# Mutations in a minibinder against adenosylcobinamide kinase

Target, adenosylcobinamide kinase from Cyanobacteriota: MVVANTIPILNGLTLVSGPSRGGKSRWAEHLVKQFKSVTYIATSPRRAGDKNWEQRLEKHRNRRPKHWSVIESGPDLKKAIIQMPRSDIVLIEALGGFVAWHLDQPSSNWRALKNDLLQTIKQHDASIVIVIEETGWGVVPSTSNGGLFRDRLGKLSQELEPLASNSWLVIQGRALNLKQLGIAVP

Starting binder, 67 residues: SDLGLSLEEAKELISRLIDEYAEQNGPEVLESDDPDVYNDRFFFVFIKFLDDTGSNKSSDFFDVILS

Structure prediction before any mutation:
Amino acid sequence: MVVANTIPILNGLTLVSGPSRGGKSRWAEHLVKQFKSVTYIATSPRRAGDKNWEQRLEKHRNRRPKHWSVIESGPDLKKAIIQMPRSDIVLIEALGGFVAWHLDQPSSNWRALKNDLLQTIKQHDASIVIVIEETGWGVVPSTSNGGLFRDRLGKLSQELEPLASNSWLVIQGRALNLKQLGIAVP
Amino acid sequence: SDLGLSLEEAKELISRLIDEYAEQNGPEVLESDDPDVYNDRFFFVFIKFLDDTGSNKSSDFFDVILS
């Protein structure tokens, strides 16, 4: 009997992807909780004008262990990665925020921003876990902004995968180790 | 960069879009502490805001929510 869906030692880049409500955030948190020091980078901004939205953000923060360092990156995820305090591992939640911040960039500018982020991640010393939203399996968005978001996120995800030591698909509350179970698409 | 909406009108649109998300996904999504749900709600509102206003600038949305 072949055993093929294990949690390896986390070293380097780990991707955690899946649809909404599939469990990807809980899986990513489970992976990083084994480390003494964690930096959590939130890519989605706080909504300052809606008190209910800010209260919900506060519940999200309280769910995390108190000893984690927390950074809200804003548009410059590279800067957040470079300037963060030293930690054993980084949890970036989530890649879609980086894409959203820069959605209005023309293709050439977007390509440069994307490549700059890829190089930053490739050269970084700490282990990194990136949560990635899966948006390509649902109903195709009827709008150009939705289509562009989906396309850019999907392409960036494909470009991150070769840099990753581990990649997880999390769906229906189950995590599948794609590096162990999958065959790389040539 | 000017949407033709007042800041209050833009915030009201965002509030309505949050309600629309809940109508499609169940009201419990407004109470969730799961970052997965939070980010899904965020992206729904972000994309719909740009589409409903006719904007092609991410800053039109982010300037409203950060104000």

The target site combines a loop (P19 to G23), a basic helical face (R56, K59, R63) and a largely nonpolar surface (P45, W53, A100, W101, L103, F149). The binder's third helix supplies most contacts, supported by its other helices and the loop preceding it. All structures and binding outcomes here are predictions from modelled interfaces, not measurements. Each variant is compared with the working design, the best one so far, and mutations always refer to the binder.

## E31R, P35K and F62V

In the starting binder, E31 forms a salt bridge with target K59, P35 rests against target S25, H60, R63 and E93, and F62 contacts target P45, A100 and W101. Together, these mutations are predicted to impair binding severely and are discarded. No reliable bound arrangement emerges. Added positive charge near a basic surface and a smaller hydrophobic side chain could each contribute.

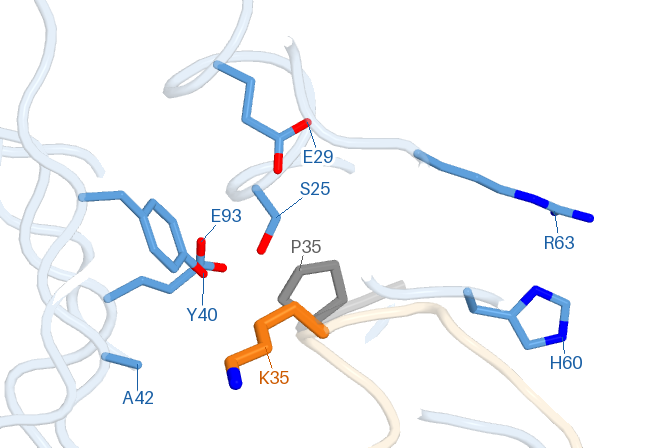
P35K near target S25, H60, R63 and E93, with the old side chain gray, the new one orange and target residues blue. Each close-up shows one of several predicted models, with close polar atoms joined by dashes; some don't hold up in repeat predictions, and the text doesn't count them.

## D40L

Binder D40, in helix 3, hydrogen-bonds to target S20. With leucine here, predicted affinity decreases, so aspartate stays. L40 touches target S20 and V139 but cannot hydrogen-bond through its side chain, and the added nonpolar contact apparently does not compensate.

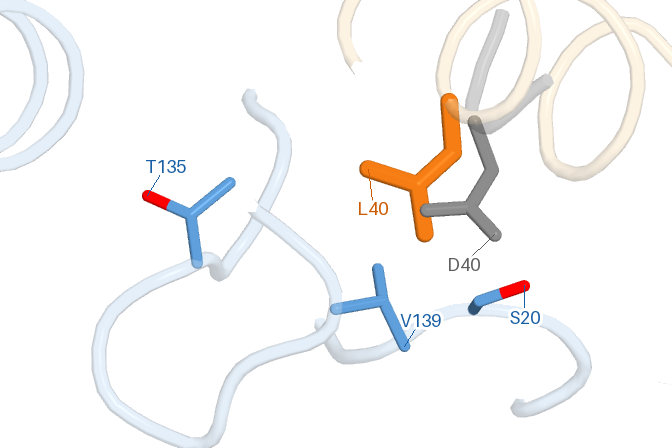
D40L beside target S20, T135 and V139.

## S58P

In helix 4, binder S58 makes hydrogen bonds with target A100 and D104. Proline is predicted to improve binding and enters the working design. Its ring lies against target A100, W101, L103 and D104, while binder I65 gains a backbone hydrogen bond to target D50. Compact nonpolar packing and a stiffer backbone probably outweigh the lost serine bonds.

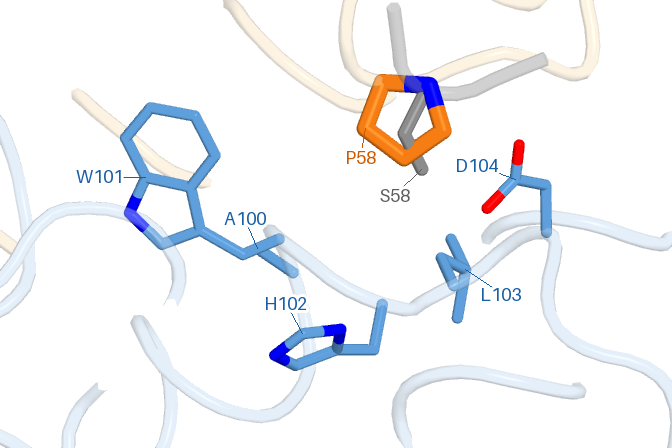
S58P with target residues A100 to D104.

## E31D, D33Y and D34V

Binder E31 pairs with target K59, and the loop residues D33 and D34 form salt bridges with target R63. The combined mutations are expected to hurt greatly and are not kept. The model cannot place this variant on the target with confidence. Shortening one acid and removing its acidic neighbours plausibly weakens charge pairing, although no single mutation can be blamed.

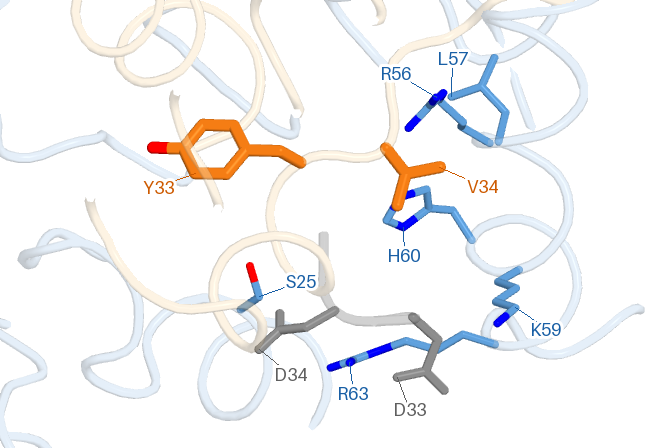
D33Y and D34V near target K59, H60 and R63, with the variant laid onto the earlier design's pose.

## V37I

Binder V37, in helix 3, only grazes target R21. Isoleucine leaves predicted affinity essentially unchanged, and valine is retained. I37 is equally peripheral, so its extra carbon seems to find little to contact.

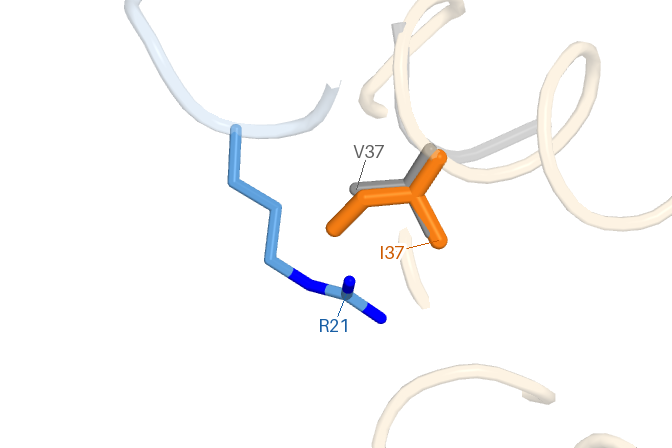
V37I next to target R21.

## P58I

Binder P58 sits against target A100, W101, L103 and D104. Predicted affinity decreases sharply with isoleucine, and proline remains. I58 still reaches target W101 and D104 but loses A100 and L103. This suggests that the position benefits from proline's shape or rigidity, and that hydrophobicity alone is insufficient.

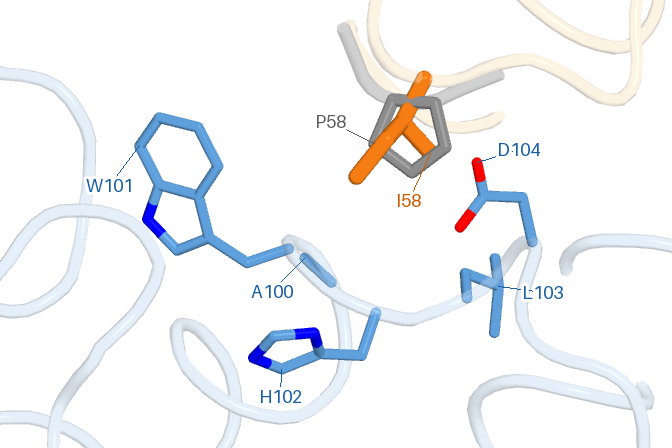
P58I with target A100, W101, L103 and D104.

## P35R

Early in helix 3, binder P35 contacts target S25, R63 and E93. Arginine is predicted to impair binding and is dropped. R35 forms a salt bridge with target E93 and touches target Y40, but it also approaches target R64. Repulsion in these basic surroundings may outweigh the new pairing.

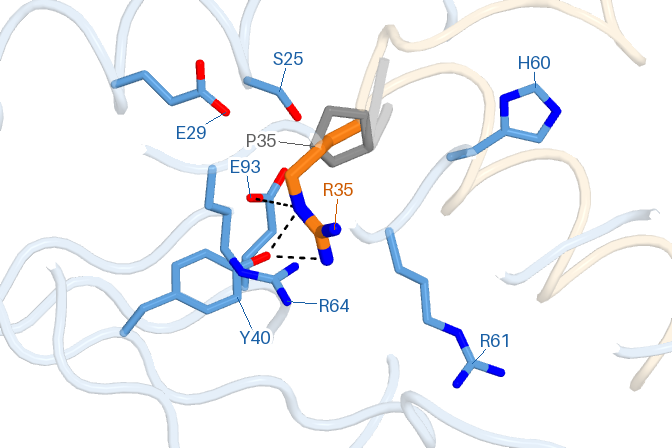
P35R among target Y40, R64 and E93.

## D40L with P58 present

This variant repeats D40L on the design carrying P58, where binder D40 still hydrogen-bonds to target S20. The mutation is expected to hurt substantially and is set aside. L40 again trades that bond for contact with target V139, and binder I65 loses its links to target D50 and W53. The repeat supports a need for a polar partner at target S20.

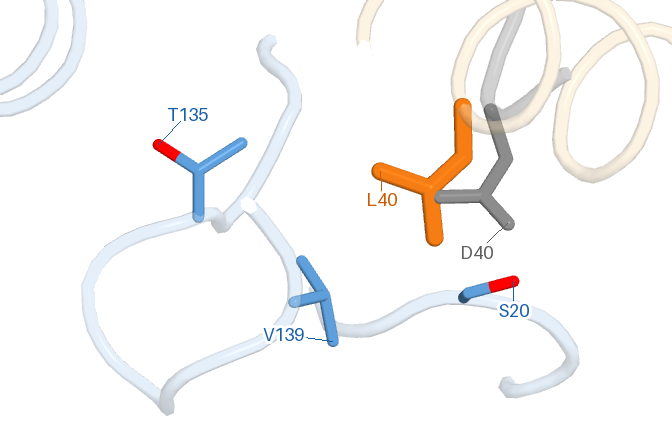
D40L near target S20 and V139.

## S32N

The binder loop residue S32 lightly brushes target K59 and H60. Asparagine is predicted to be about neutral, so serine stays. N32 has no persistent target contact, suggesting that this side chain matters little.

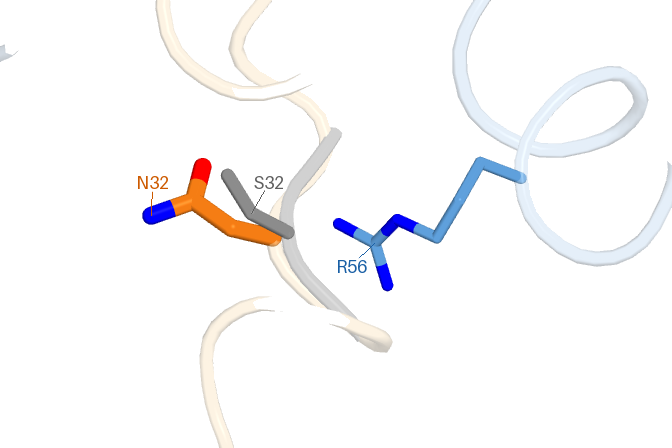
S32N near target R56.

## Y21M, N39A and F42L

Binder Y21 has marginal contact with target R21, N39 hydrogen-bonds to target S44, and F42 lies against target S44, P45 and W53. Predicted affinity decreases steeply for this variant, which is not carried forward. M21 and A39 make no lasting contacts, and L42 only skims target S44. The lost hydrogen bond and aromatic packing in helix 3 are likely causes, but their shares cannot be separated.

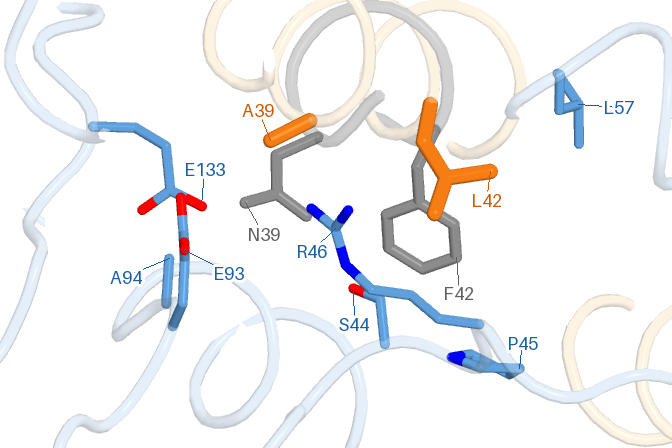
F42L and N39A near target S44, P45 and E93.

## D34N

In the binder's loop, D34 forms a salt bridge with target R63. Asparagine is expected to hurt, and aspartate is kept. N34 makes only faint contact with target S25, H60 and R63. Because these side chains are similar in size, the missing charge is the probable explanation.

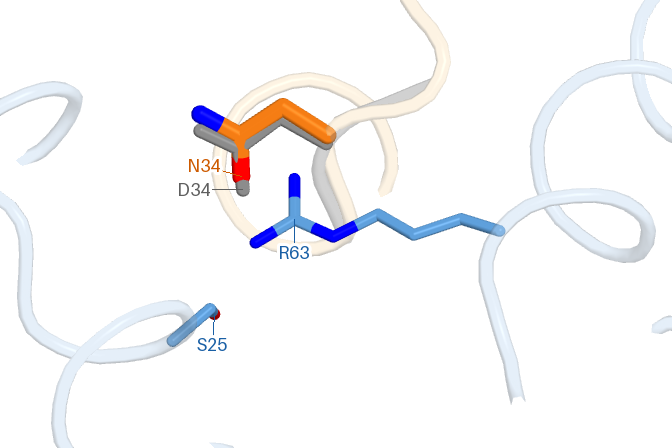
D34N beside target S25 and R63.

## P35D

Binder P35 still touches target S25, R63 and E93. With aspartate, predicted affinity increases, and this variant becomes the working design. D35 forms a salt bridge with target R46 and a hydrogen bond with target Y40, which apparently outweigh the nearby negative charges of target E29 and E93. Binder D34 switches from target R63 to R26, but it also does so with P35R, so that switch alone is unlikely to explain the gain.

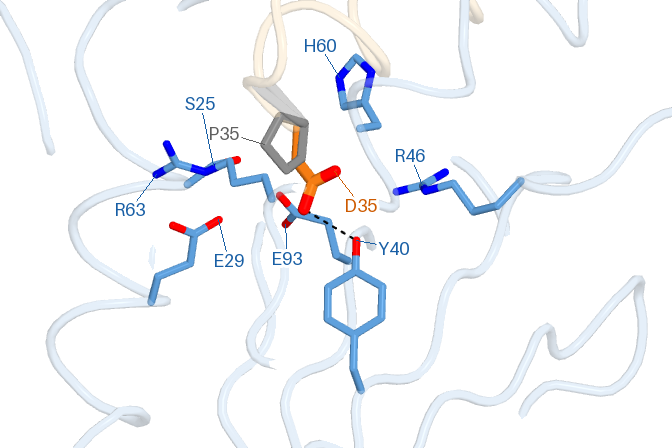
P35D among target E29, Y40, R46 and E93.

## D35L, F46I and I65F

Binder D35 engages target Y40 and R46, while F46 contacts target A100 and L103. Binder I65 touches target P45 and W53 and makes backbone hydrogen bonds to G49 and D50. The variant is predicted to impair binding strongly and is discarded. L35 loses the polar interactions, I46 scarcely reaches target A100, and F65 loses the bond to target D50. Any of these losses could contribute.

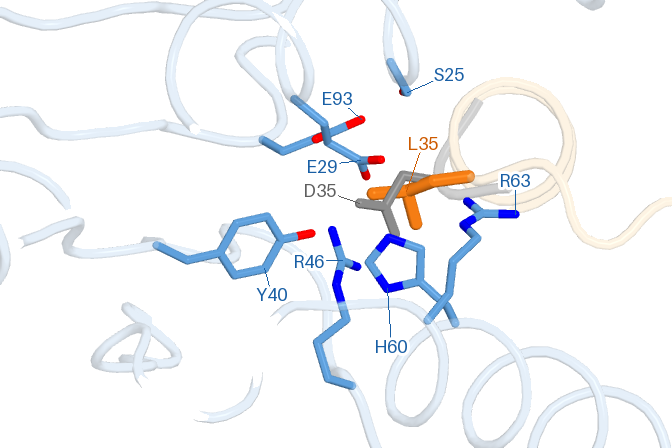
D35L near target Y40, R46, H60 and E93.

## R41M

Binder R41, in helix 3, makes only slight contact with target R56 and L57. Methionine has no appreciable effect on predicted affinity, and the working design stands. M41 settles against target W53 and R56, but binder I18 and D19 lose their contacts with R56, perhaps offsetting the benefit.

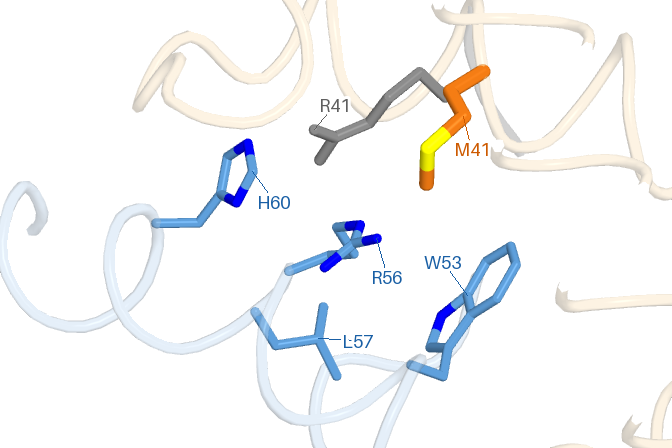
R41M beside target W53, R56 and L57.

## K11R, R41M and F43L

In helix 1, binder K11 touches target D50. R41 remains at the fringe of target R56 and L57, and F43 contacts target G96, E133 and F149. This combination is predicted to improve binding, and all three mutations are adopted. R11 forms a salt bridge with target D50, M41 lies against target W53 and R56, and L43 keeps target E133 and F149 while losing G96. Since R41M alone appears neutral, the gain probably involves K11R, F43L or an interplay among the mutations.

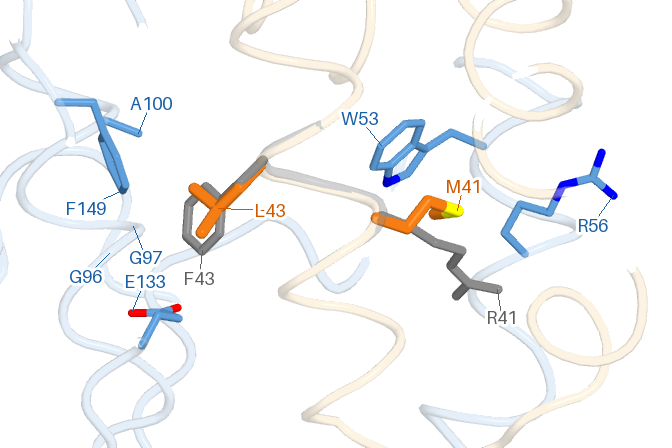
F43L and R41M with target W53, R56, G96, E133 and F149.

## D33Q

Binder D33 forms salt bridges with target R26 and R63 and a backbone hydrogen bond to target H60. Predicted affinity holds roughly steady with glutamine, which is not adopted. Q33 gives up the salt bridges but keeps the backbone bond and rests against target K59 and R63. These contacts may compensate for the lost charge.

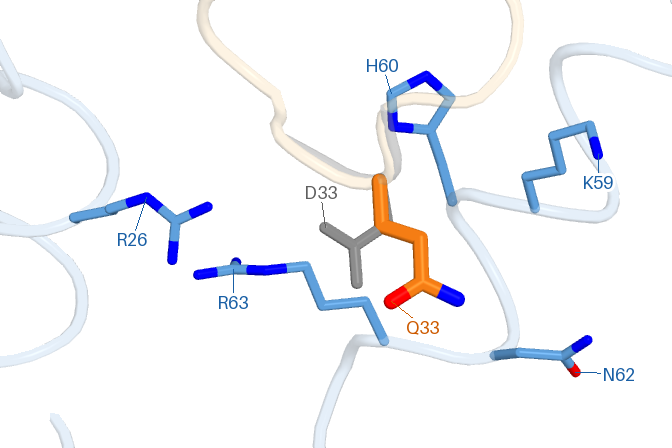
D33Q near target R26, K59, H60 and R63.

## The final design

The best design carries K11R, P35D, R41M, F43L and S58P. It is predicted to bind far better than the starting binder, and its interface is modelled with confidence.

Final sequence: SDLGLSLEEARELISRLIDEYAEQNGPEVLESDDDDVYNDMFLFVFIKFLDDTGSNKPSDFFDVILS

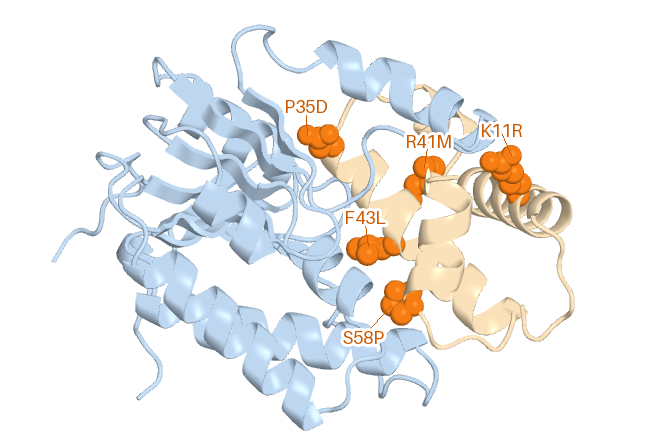
The final complex, with the target pale blue, the binder pale orange and side chains that differ from the start as orange spheres.

## What the target wants from a binder

The predictions favor acidic side chains at binder positions 34, 35 and 40, facing target R26, R46 and S20, respectively. Binder E31 and D36 also pair with target K59 and K24, though neither is tested alone. On the nonpolar surface, proline is preferred at binder position 58, against target A100 to D104. Binder F42, F46, F62 and I65 cover target P45, W53, A100, W101 and L103, and N39 bonds to target S44. Evidence for keeping these, as for choosing R11, M41 and L43, comes from combined mutations.

Binder positions 32, 33 and 37 appear to tolerate the substitutions tried. The predictions argue against positive charge at position 35, loss of charge at 34, leucine at 40 and isoleucine at 58, and they suggest caution in shrinking the aromatic side chains at 42, 46 and 62.